# Substitutions in a minibinder for a DUF3634 family protein

The starting design is a 74-residue helical minibinder that rests its first and third helices against a DUF3634 family protein from Puniceicoccales.

Target: MKIASTIRRFLPGTAFVIEIRQGEIRQHSSQKIPSPFLSTLKDKLESEAIESGAIYGVRQSNNITLAFSKEIPKNMRQPLLNTWHIHKQKFR

Starting design: NFLSEDEIIRAIFIIGFRVREEVKKAPKKEREKVLERLIEKYFKKLLEKVSEKNKKEVEESKKYMLNTLKKELQ

Here is the predicted structure of the unmutated complex.
Amino acid sequence: MKIASTIRRFLPGTAFVIEIRQGEIRQHSSQKIPSPFLSTLKDKLESEAIESGAIYGVRQSNNITLAFSKEIPKNMRQPLLNTWHIHKQKFR
Amino acid sequence: NFLSEDEIIRAIFIIGFRVREEVKKAPKKEREKVLERLIEKYFKKLLEKVSEKNKKEVEESKKYMLNTLKKELQ
């Protein structure tokens, strides 16, 4: 049930997926993800030694928020949200 | 080895982004046909890596993606 329900819930509203594989970032996005956000993300992933995971940009009304896979530590999530808020207006 | 649930979800989102990008390259009159062909192609490859217990949900996701992306073409 989890696969289909997740796709139904998020496929229409997802603006990007940042995939982390073997510590490397791969981005899948309709628009360019701001470079300063990606740089900060890369630094945090290296600092925490995160090897796999995903970060989803989810549209809610006229805004894009972040959703995190379970591999992304909880203490890392709010700082990433704060950094996203600084740069998100460059993403349309 | 078969993909985990999380890997399947990621693969399906990636398929969605790739299909959207490729469909834009086709003439507007052909986009629905191209969309159907690409979704069938990518999901066939994905299903080869999916365990039996997850196949039903992946098929449901394929149908949902097709319907959702068809609406976006309109």
């Amino acid at each position: 049930m989890k696969i289909a329900s997740t796709i139904r819930r998020f496929l229409p509203g997802t603006a990007f997926v940042i995939e982390i594989r073997q510590g490397e970032i791969r981005q899948h996005s309709s628009q360019k993800i701001p470079s300063p956000f990606l740089s900060t993300l890369k630094d945090k992933l290296e600092s925490e030694a995160i090897e796999s995971g995903a970060i989803y940009g989810v549209r809610q009304s006229n805004n894009i928020t972040l959703a995190f896979s379970k591999e992304i530590p909880k203490n890392m999530r709010q700082p990433l949200l704060n950094t996203w808020h600084i740069h998100k207006q460059k993403f349309r | 080895n078969f993909l985990s649930e999380d890997e399947i979800i990621r693969a399906i989102f990636i398929i969605g982004f790739r299909v959207r990008e490729e469909v834009k390259k086709a003439p507007k009159k052909e986009r629905e046909k191209v969309l159907e062909r690409l979704i069938e192609k990518y999901f066939k490859k994905l299903l080869e890596k999916v365990s039996e217990k997850n196949k039903k949900e992946v098929e449901e996701s394929k149908k949902y993606m097709l319907n959702t992306l068809k609406k976006e073409l309109q």

The binder's first helix reaches from the target's N-terminal helix across to the neighboring strands, while its third helix lies along that same N-terminal stretch. All structures and binding outcomes here are computed predictions, not measurements. Each candidate is compared with the parent sequence, meaning the best design so far.

## Glu5Met

Q: Binder Glu5, in the first helix, rests against target Ile3. What does methionine do there?

A: Predicted binding stays about the same, and the parent stands. Met5 reaches target Met1 as well as Ile3, while binder Glu60 loses its salt bridge to target Arg8.

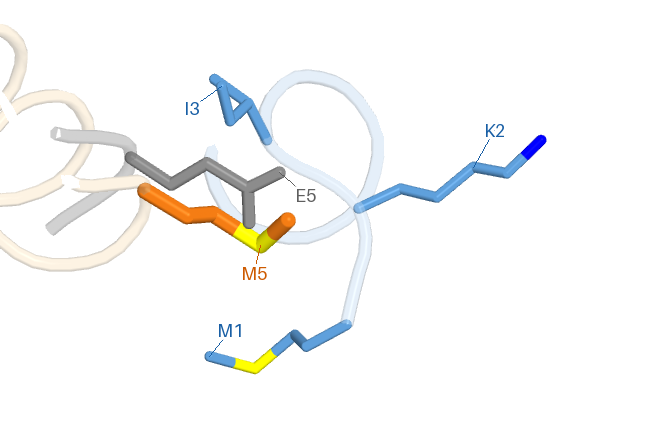
Glu5Met beside target Met1, Lys2 and Ile3, with the old side chain gray, the new one orange and target residues blue. Throughout, dashed lines are the polar contacts of just the one model drawn; some don't hold up in repeat predictions, and the text doesn't count them.

## Glu60Val

Q: Binder Glu60, in the third helix, pairs with target Arg8. What if valine replaces it?

A: Little change is expected, so Glu60 stays. Valine trades the salt bridge for contact with target Ala4, suggesting that the charge pair is dispensable.

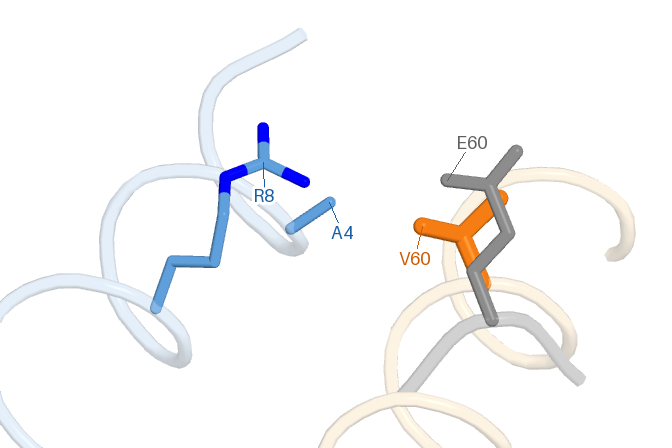
Glu60Val with target Ala4 and Arg8.

## Ile14Gln and Phe17Met

Q: In the binder's first helix, Ile14 touches target His28, and Phe17 covers target Thr14 through Val17, His28 and Ser29. How do glutamine and methionine fare?

A: The pair is expected to hurt and is dropped. Gln14 leaves His28 to hydrogen-bond with target Glu19, and Met17 misses Ser29. A flexible chain may cover the strands less well than a ring, but either substitution could be responsible.

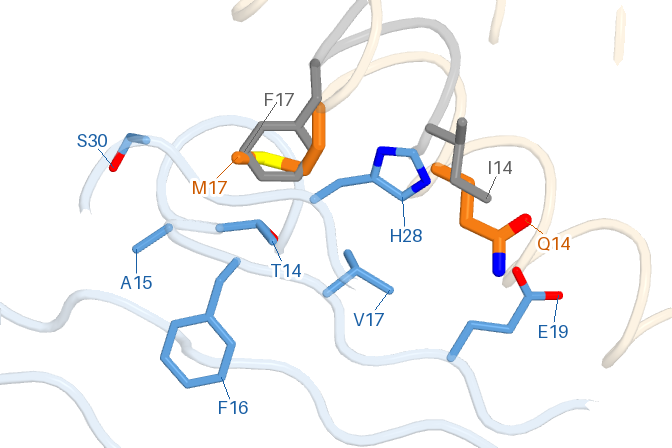
Ile14Gln and Phe17Met near target Thr14 through Val17, Glu19 and His28.

## Glu5Leu

Q: What happens when leucine takes over binder Glu5's place against target Ile3?

A: This is expected to hurt, so the parent stands. Leu5 still touches Ile3; elsewhere, the Glu60 salt bridge and binder Tyr64's contact with target Pro12 disappear. Methionine also lost that bridge without penalty, so the contacts offer no clear explanation.

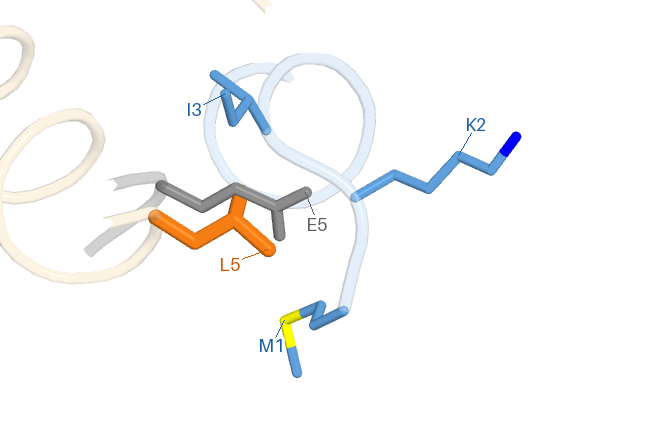
Glu5Leu beside target Met1, Lys2 and Ile3.

## Phe13Tyr

Q: Binder Phe13 sits among target Ile7, Phe10, Leu11, Thr14 and Tyr56. What does adding a hydroxyl do?

A: Tyrosine is expected to hurt and is not kept. It hydrogen-bonds to the backbone of target Thr6 but loses Thr14. Burying a polar group in this largely nonpolar site may cost more than the bond repays.

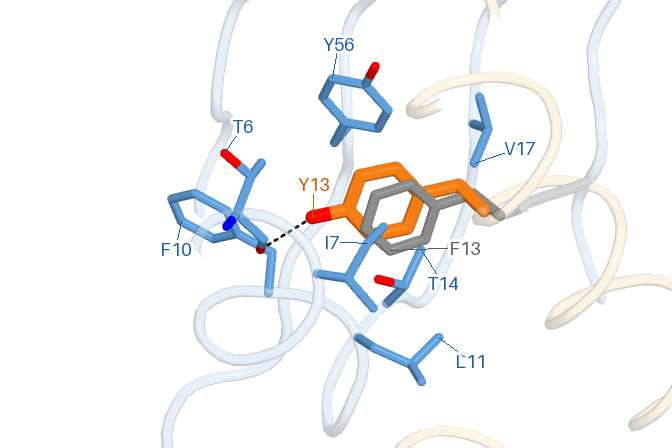
Phe13Tyr among target Thr6, Ile7, Phe10, Leu11, Thr14 and Tyr56.

## Arg10Lys

Q: Binder Arg10 lies over target Gly53 and Ala54 and forms a salt bridge with Glu71. How does lysine compare?

A: The prediction hardly moves, and the parent remains. Lys10 touches target Glu19 and Ala54 without bridging to Glu71, so that bridge appears unnecessary.

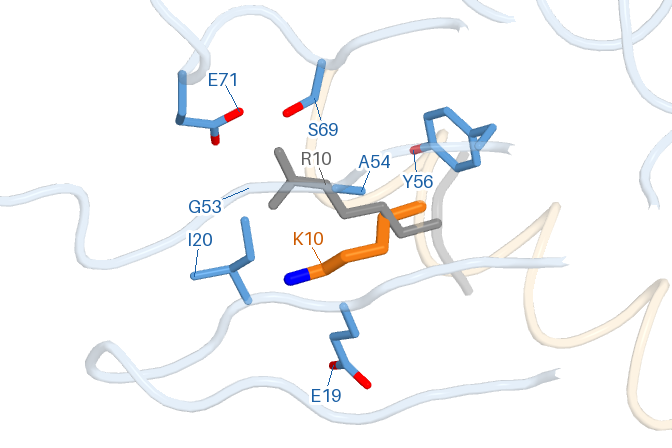
Arg10Lys near target Glu19, Gly53, Ala54 and Glu71.

## Ile9Asp and Glu57Gln

Q: Binder Ile9 touches target Ile3 and Thr6, while binder Glu57 hydrogen-bonds to the target backbone from Met1 through Ala4. What follows from aspartate and glutamine, respectively?

A: Together they are expected to hurt, and neither is kept. Asp9 gains hydrogen bonds to Thr6, but Gln57 loses the backbone bonds and touches only Ile3. A carboxylate suits the free amide groups at a helix's start, so its loss is a plausible cause, as is placing charge beside Ile3.

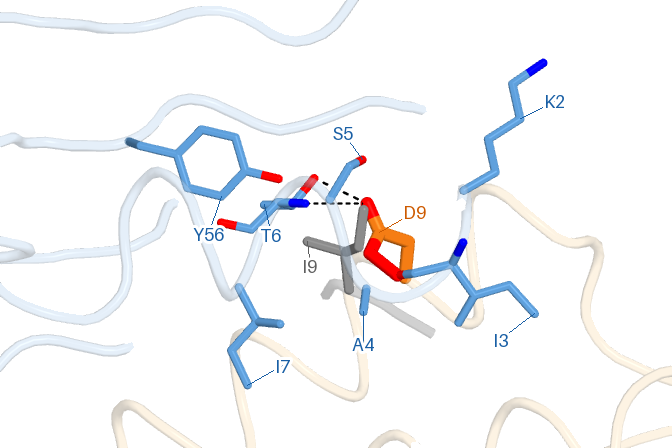
Ile9Asp near target Ile3, Thr6 and Ile7.

## Phe17Tyr and Ser61Asn

Q: Binder Phe17 spans the target's strands around Val17 and His28, and binder Ser61 touches target Ile7. What if they become tyrosine and asparagine?

A: The combination is expected to hurt greatly and is discarded. The complex cannot be modeled reliably, so there are no new contacts to interpret. Either larger side chain might crowd the interface.

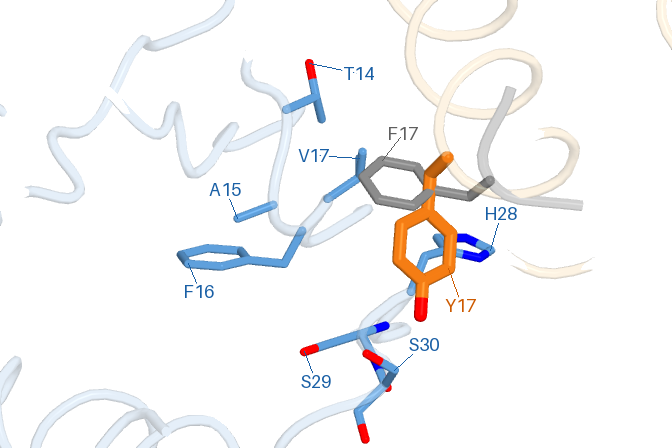
Phe17Tyr near target Thr14 through Val17, His28 and Ser29.

## Glu5Asp and Arg10Leu

Q: Binder Glu5 touches target Ile3, and binder Arg10 meets target Gly53, Ala54 and Glu71. How do aspartate and leucine perform together?

A: They are expected to help, and this candidate becomes the parent sequence. Asp5 keeps Ile3, while Leu10 gives up the salt bridge and lies against target Glu19 and Ala54. Lysine reached the same residues without benefit, so a compact nonpolar chain may fit better, though this pair cannot assign the credit.

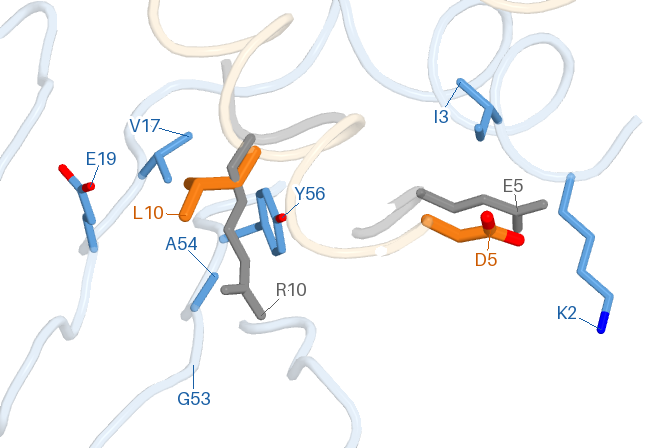
Glu5Asp and Arg10Leu with target Ile3, Glu19, Gly53 and Ala54.

## Glu57Tyr

Q: Binder Glu57 now touches target Met1, Ile3 and Ala4, hydrogen-bonding to the backbone of the latter two. What does tyrosine do here?

A: The substitution is expected to hurt, so Glu57 stays. Tyr57 leans on target Lys2 and Ile3 without those bonds. As with glutamine, losing the cap on the target's helix is a likely cause.

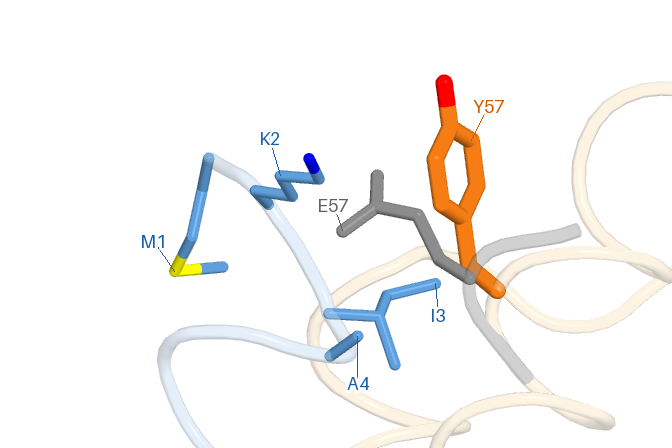
Glu57Tyr beside target Met1 through Ala4.

## Phe17Pro

Q: In this parent, binder Phe17 contacts target Ala15, Phe16, His28 and Ser29. How does proline fare?

A: Proline is expected to hurt and is set aside. It retains only His28 and Ser29. Besides covering less surface, it lacks a backbone amide hydrogen and may distort the binder's helix.

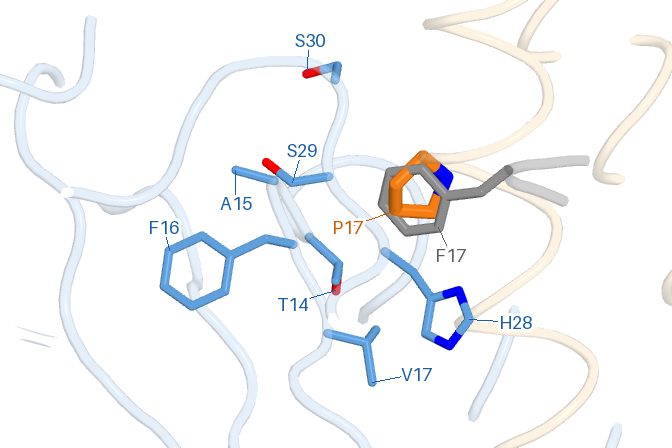
Phe17Pro near target Ala15, Phe16, His28 and Ser29.

## Glu60Gln

Q: Binder Glu60 now only grazes target Ala4 and Arg8. Does removing its charge matter?

A: No real difference is predicted, and the parent stands. Gln60 just brushes Ala4, which, like the valine result, suggests a tolerant position.

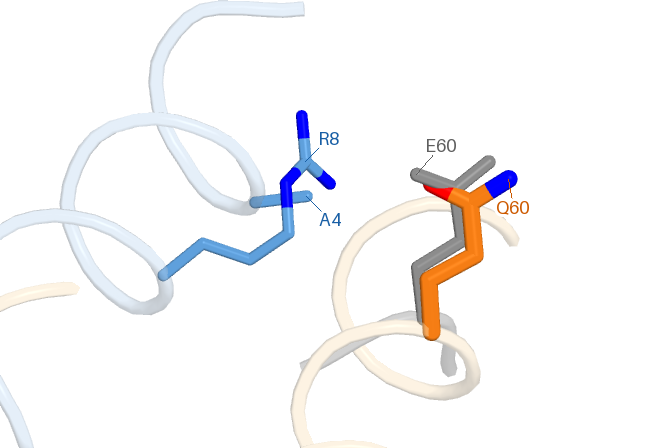
Glu60Gln with target Ala4 and Arg8.

## Gly16Tyr

Q: Binder Gly16, in the first helix, makes no consistent contact with the target. What happens with tyrosine?

A: It is expected to help and joins the parent sequence. Tyr16 settles against target Leu11, probably burying more nonpolar surface. Replacing glycine may also steady the helix.

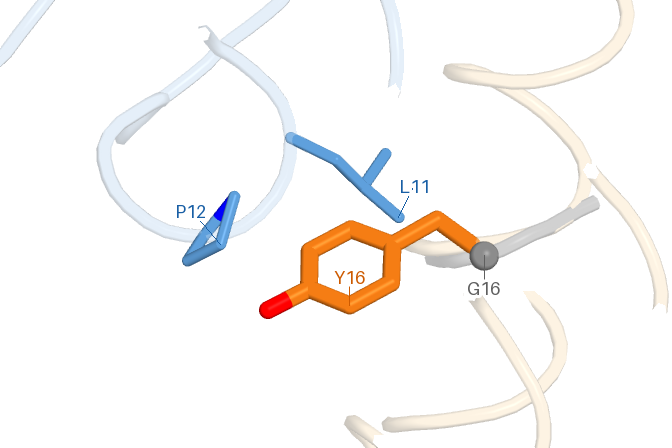
Gly16Tyr beside target Leu11 and Pro12.

## Asp5Glu

Q: Binder Asp5 touches target Ile3. What does restoring glutamate do?

A: The predicted effect is neutral, so Asp5 stays. Glu5 makes the same contact, which suggests that Arg10Leu supplied most of the earlier pair's gain.

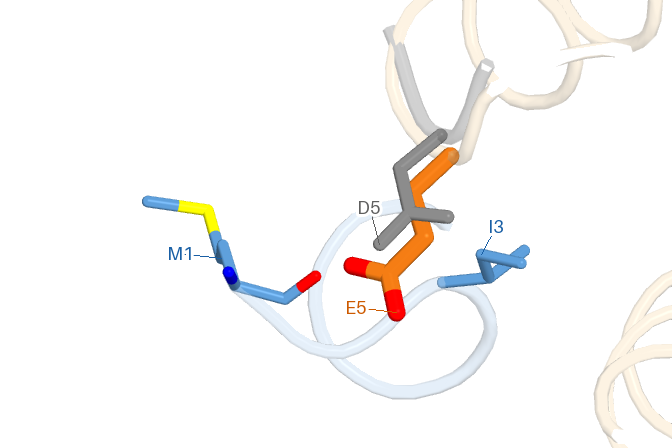
Asp5Glu beside target Met1 and Ile3.

## Ile14Met and Phe17Ala

Q: Binder Ile14 touches target Glu19 and His28, and binder Phe17 spans target Thr14 through Val17, His28 and Ser29. What comes of methionine and alanine, respectively?

A: This candidate is expected to hurt badly and is dropped. Met14 adds Val17, but Ala17 keeps only His28. Removing the ring probably leaves the strands uncovered, although methionine may contribute.

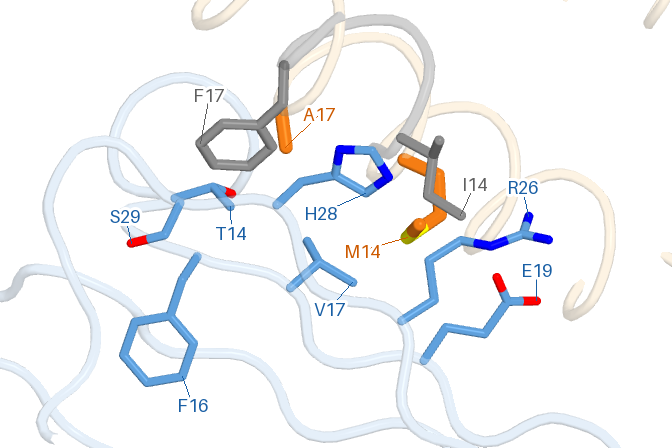
Ile14Met and Phe17Ala near target Phe16, Val17, Glu19, His28 and Ser29.

## Met65Val

Q: Binder Met65, in the third helix, rests on target Leu11. How does the shorter valine compare?

A: Valine is expected to help and is carried forward. It only skims target Ile7 and Leu11, and binder residues 60, 61 and 64 lose contacts with target Arg8, Ile7 and Pro12, respectively. The contacts do not explain the gain.

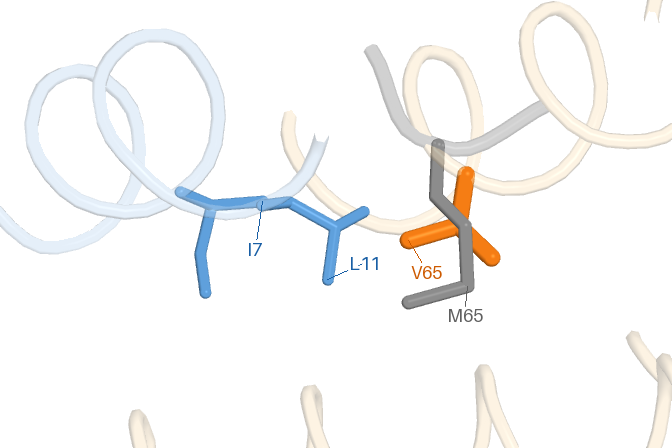
Met65Val with target Ile7 and Leu11.

## Ser61Val

Q: Binder Ser61 now lightly touches target Ile3, Ala4 and Ile7. What does valine change?

A: Expected binding is much the same, and Ser61 stays. Val61 sits more firmly against Ala4 and Ile7, but binder Tyr64 loses target Leu11, perhaps offsetting that.

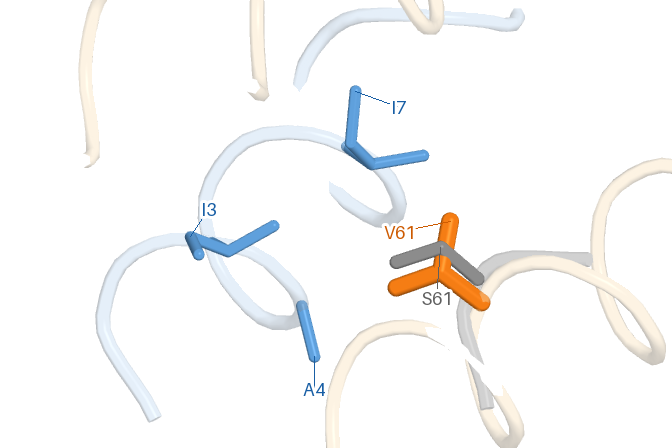
Ser61Val with target Ile3, Ala4 and Ile7.

## Phe13Ala and Glu21Arg

Q: Binder Phe13 contacts target Ile7, Phe10, Leu11, Thr14, Val17 and Tyr56, while binder Glu21 grazes target Ser29 and Ser30. What do alanine and arginine do in their places?

A: The prediction is essentially unchanged, and the parent stands. Ala13 only brushes Leu11 and Val17, and Arg21 finds no lasting partner. Binder Leu10 gains target Tyr56, perhaps compensating, but the contacts do not really explain this tolerance.

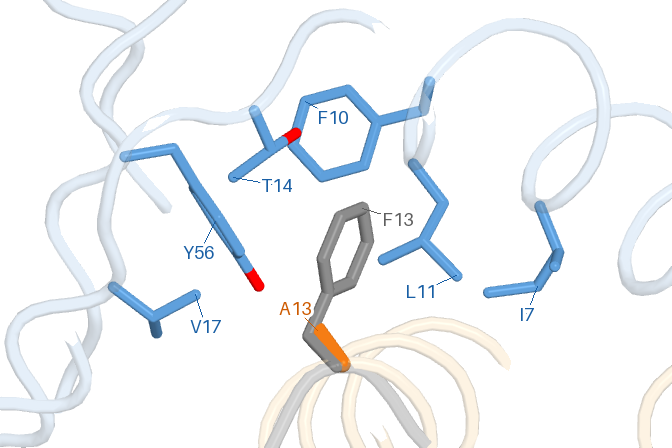
Phe13Ala among target Ile7, Phe10, Leu11, Thr14, Val17 and Tyr56.

## What this target wants

The best design carries Glu5Asp, Arg10Leu, Gly16Tyr and Met65Val. It has a confidently modeled interface and is predicted to bind far better than the start.

Final design: NFLSDDEIILAIFIIYFRVREEVKKAPKKEREKVLERLIEKYFKKLLEKVSEKNKKEVEESKKYVLNTLKKELQ

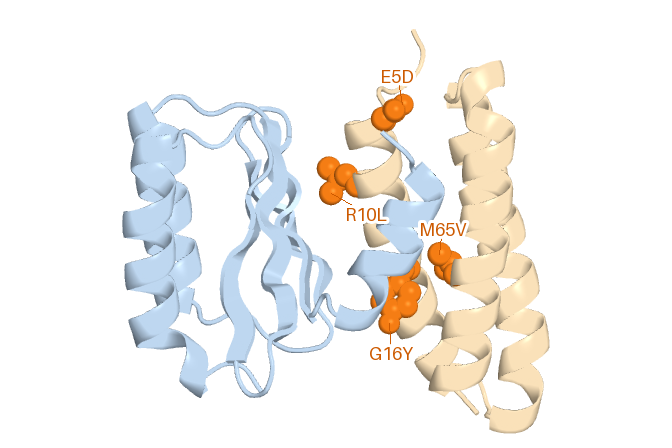
The final complex, with the target pale blue, the binder pale orange and side chains that differ from the start as orange spheres.

The predictions favor nonpolar coverage of the target's N-terminal helix and adjoining strands, with a cap at the helix's start. On the binder, they favor Phe17 across the strands and Glu57 bonded to the backbone of target Ile3 and Ala4; every candidate altering either fares worse. They also favor leucine at binder position 10 over target Ala54, tyrosine at 16 against target Leu11, and the compact valine at 65.

Binder Ile9, Ile14 and Tyr64 add further nonpolar contact, though none is tested alone. Phe13 touches much of the site yet can give way to alanine, at least alongside Glu21Arg. Positions 5 and 60 allow some variety, 61 accepts serine or valine, and the salt bridges to target Arg8 and Glu71 appear optional.

The predictions argue against leucine at binder position 5, tyrosine at 13, and above all losing the phenyl ring at 17 or the carboxylate at 57.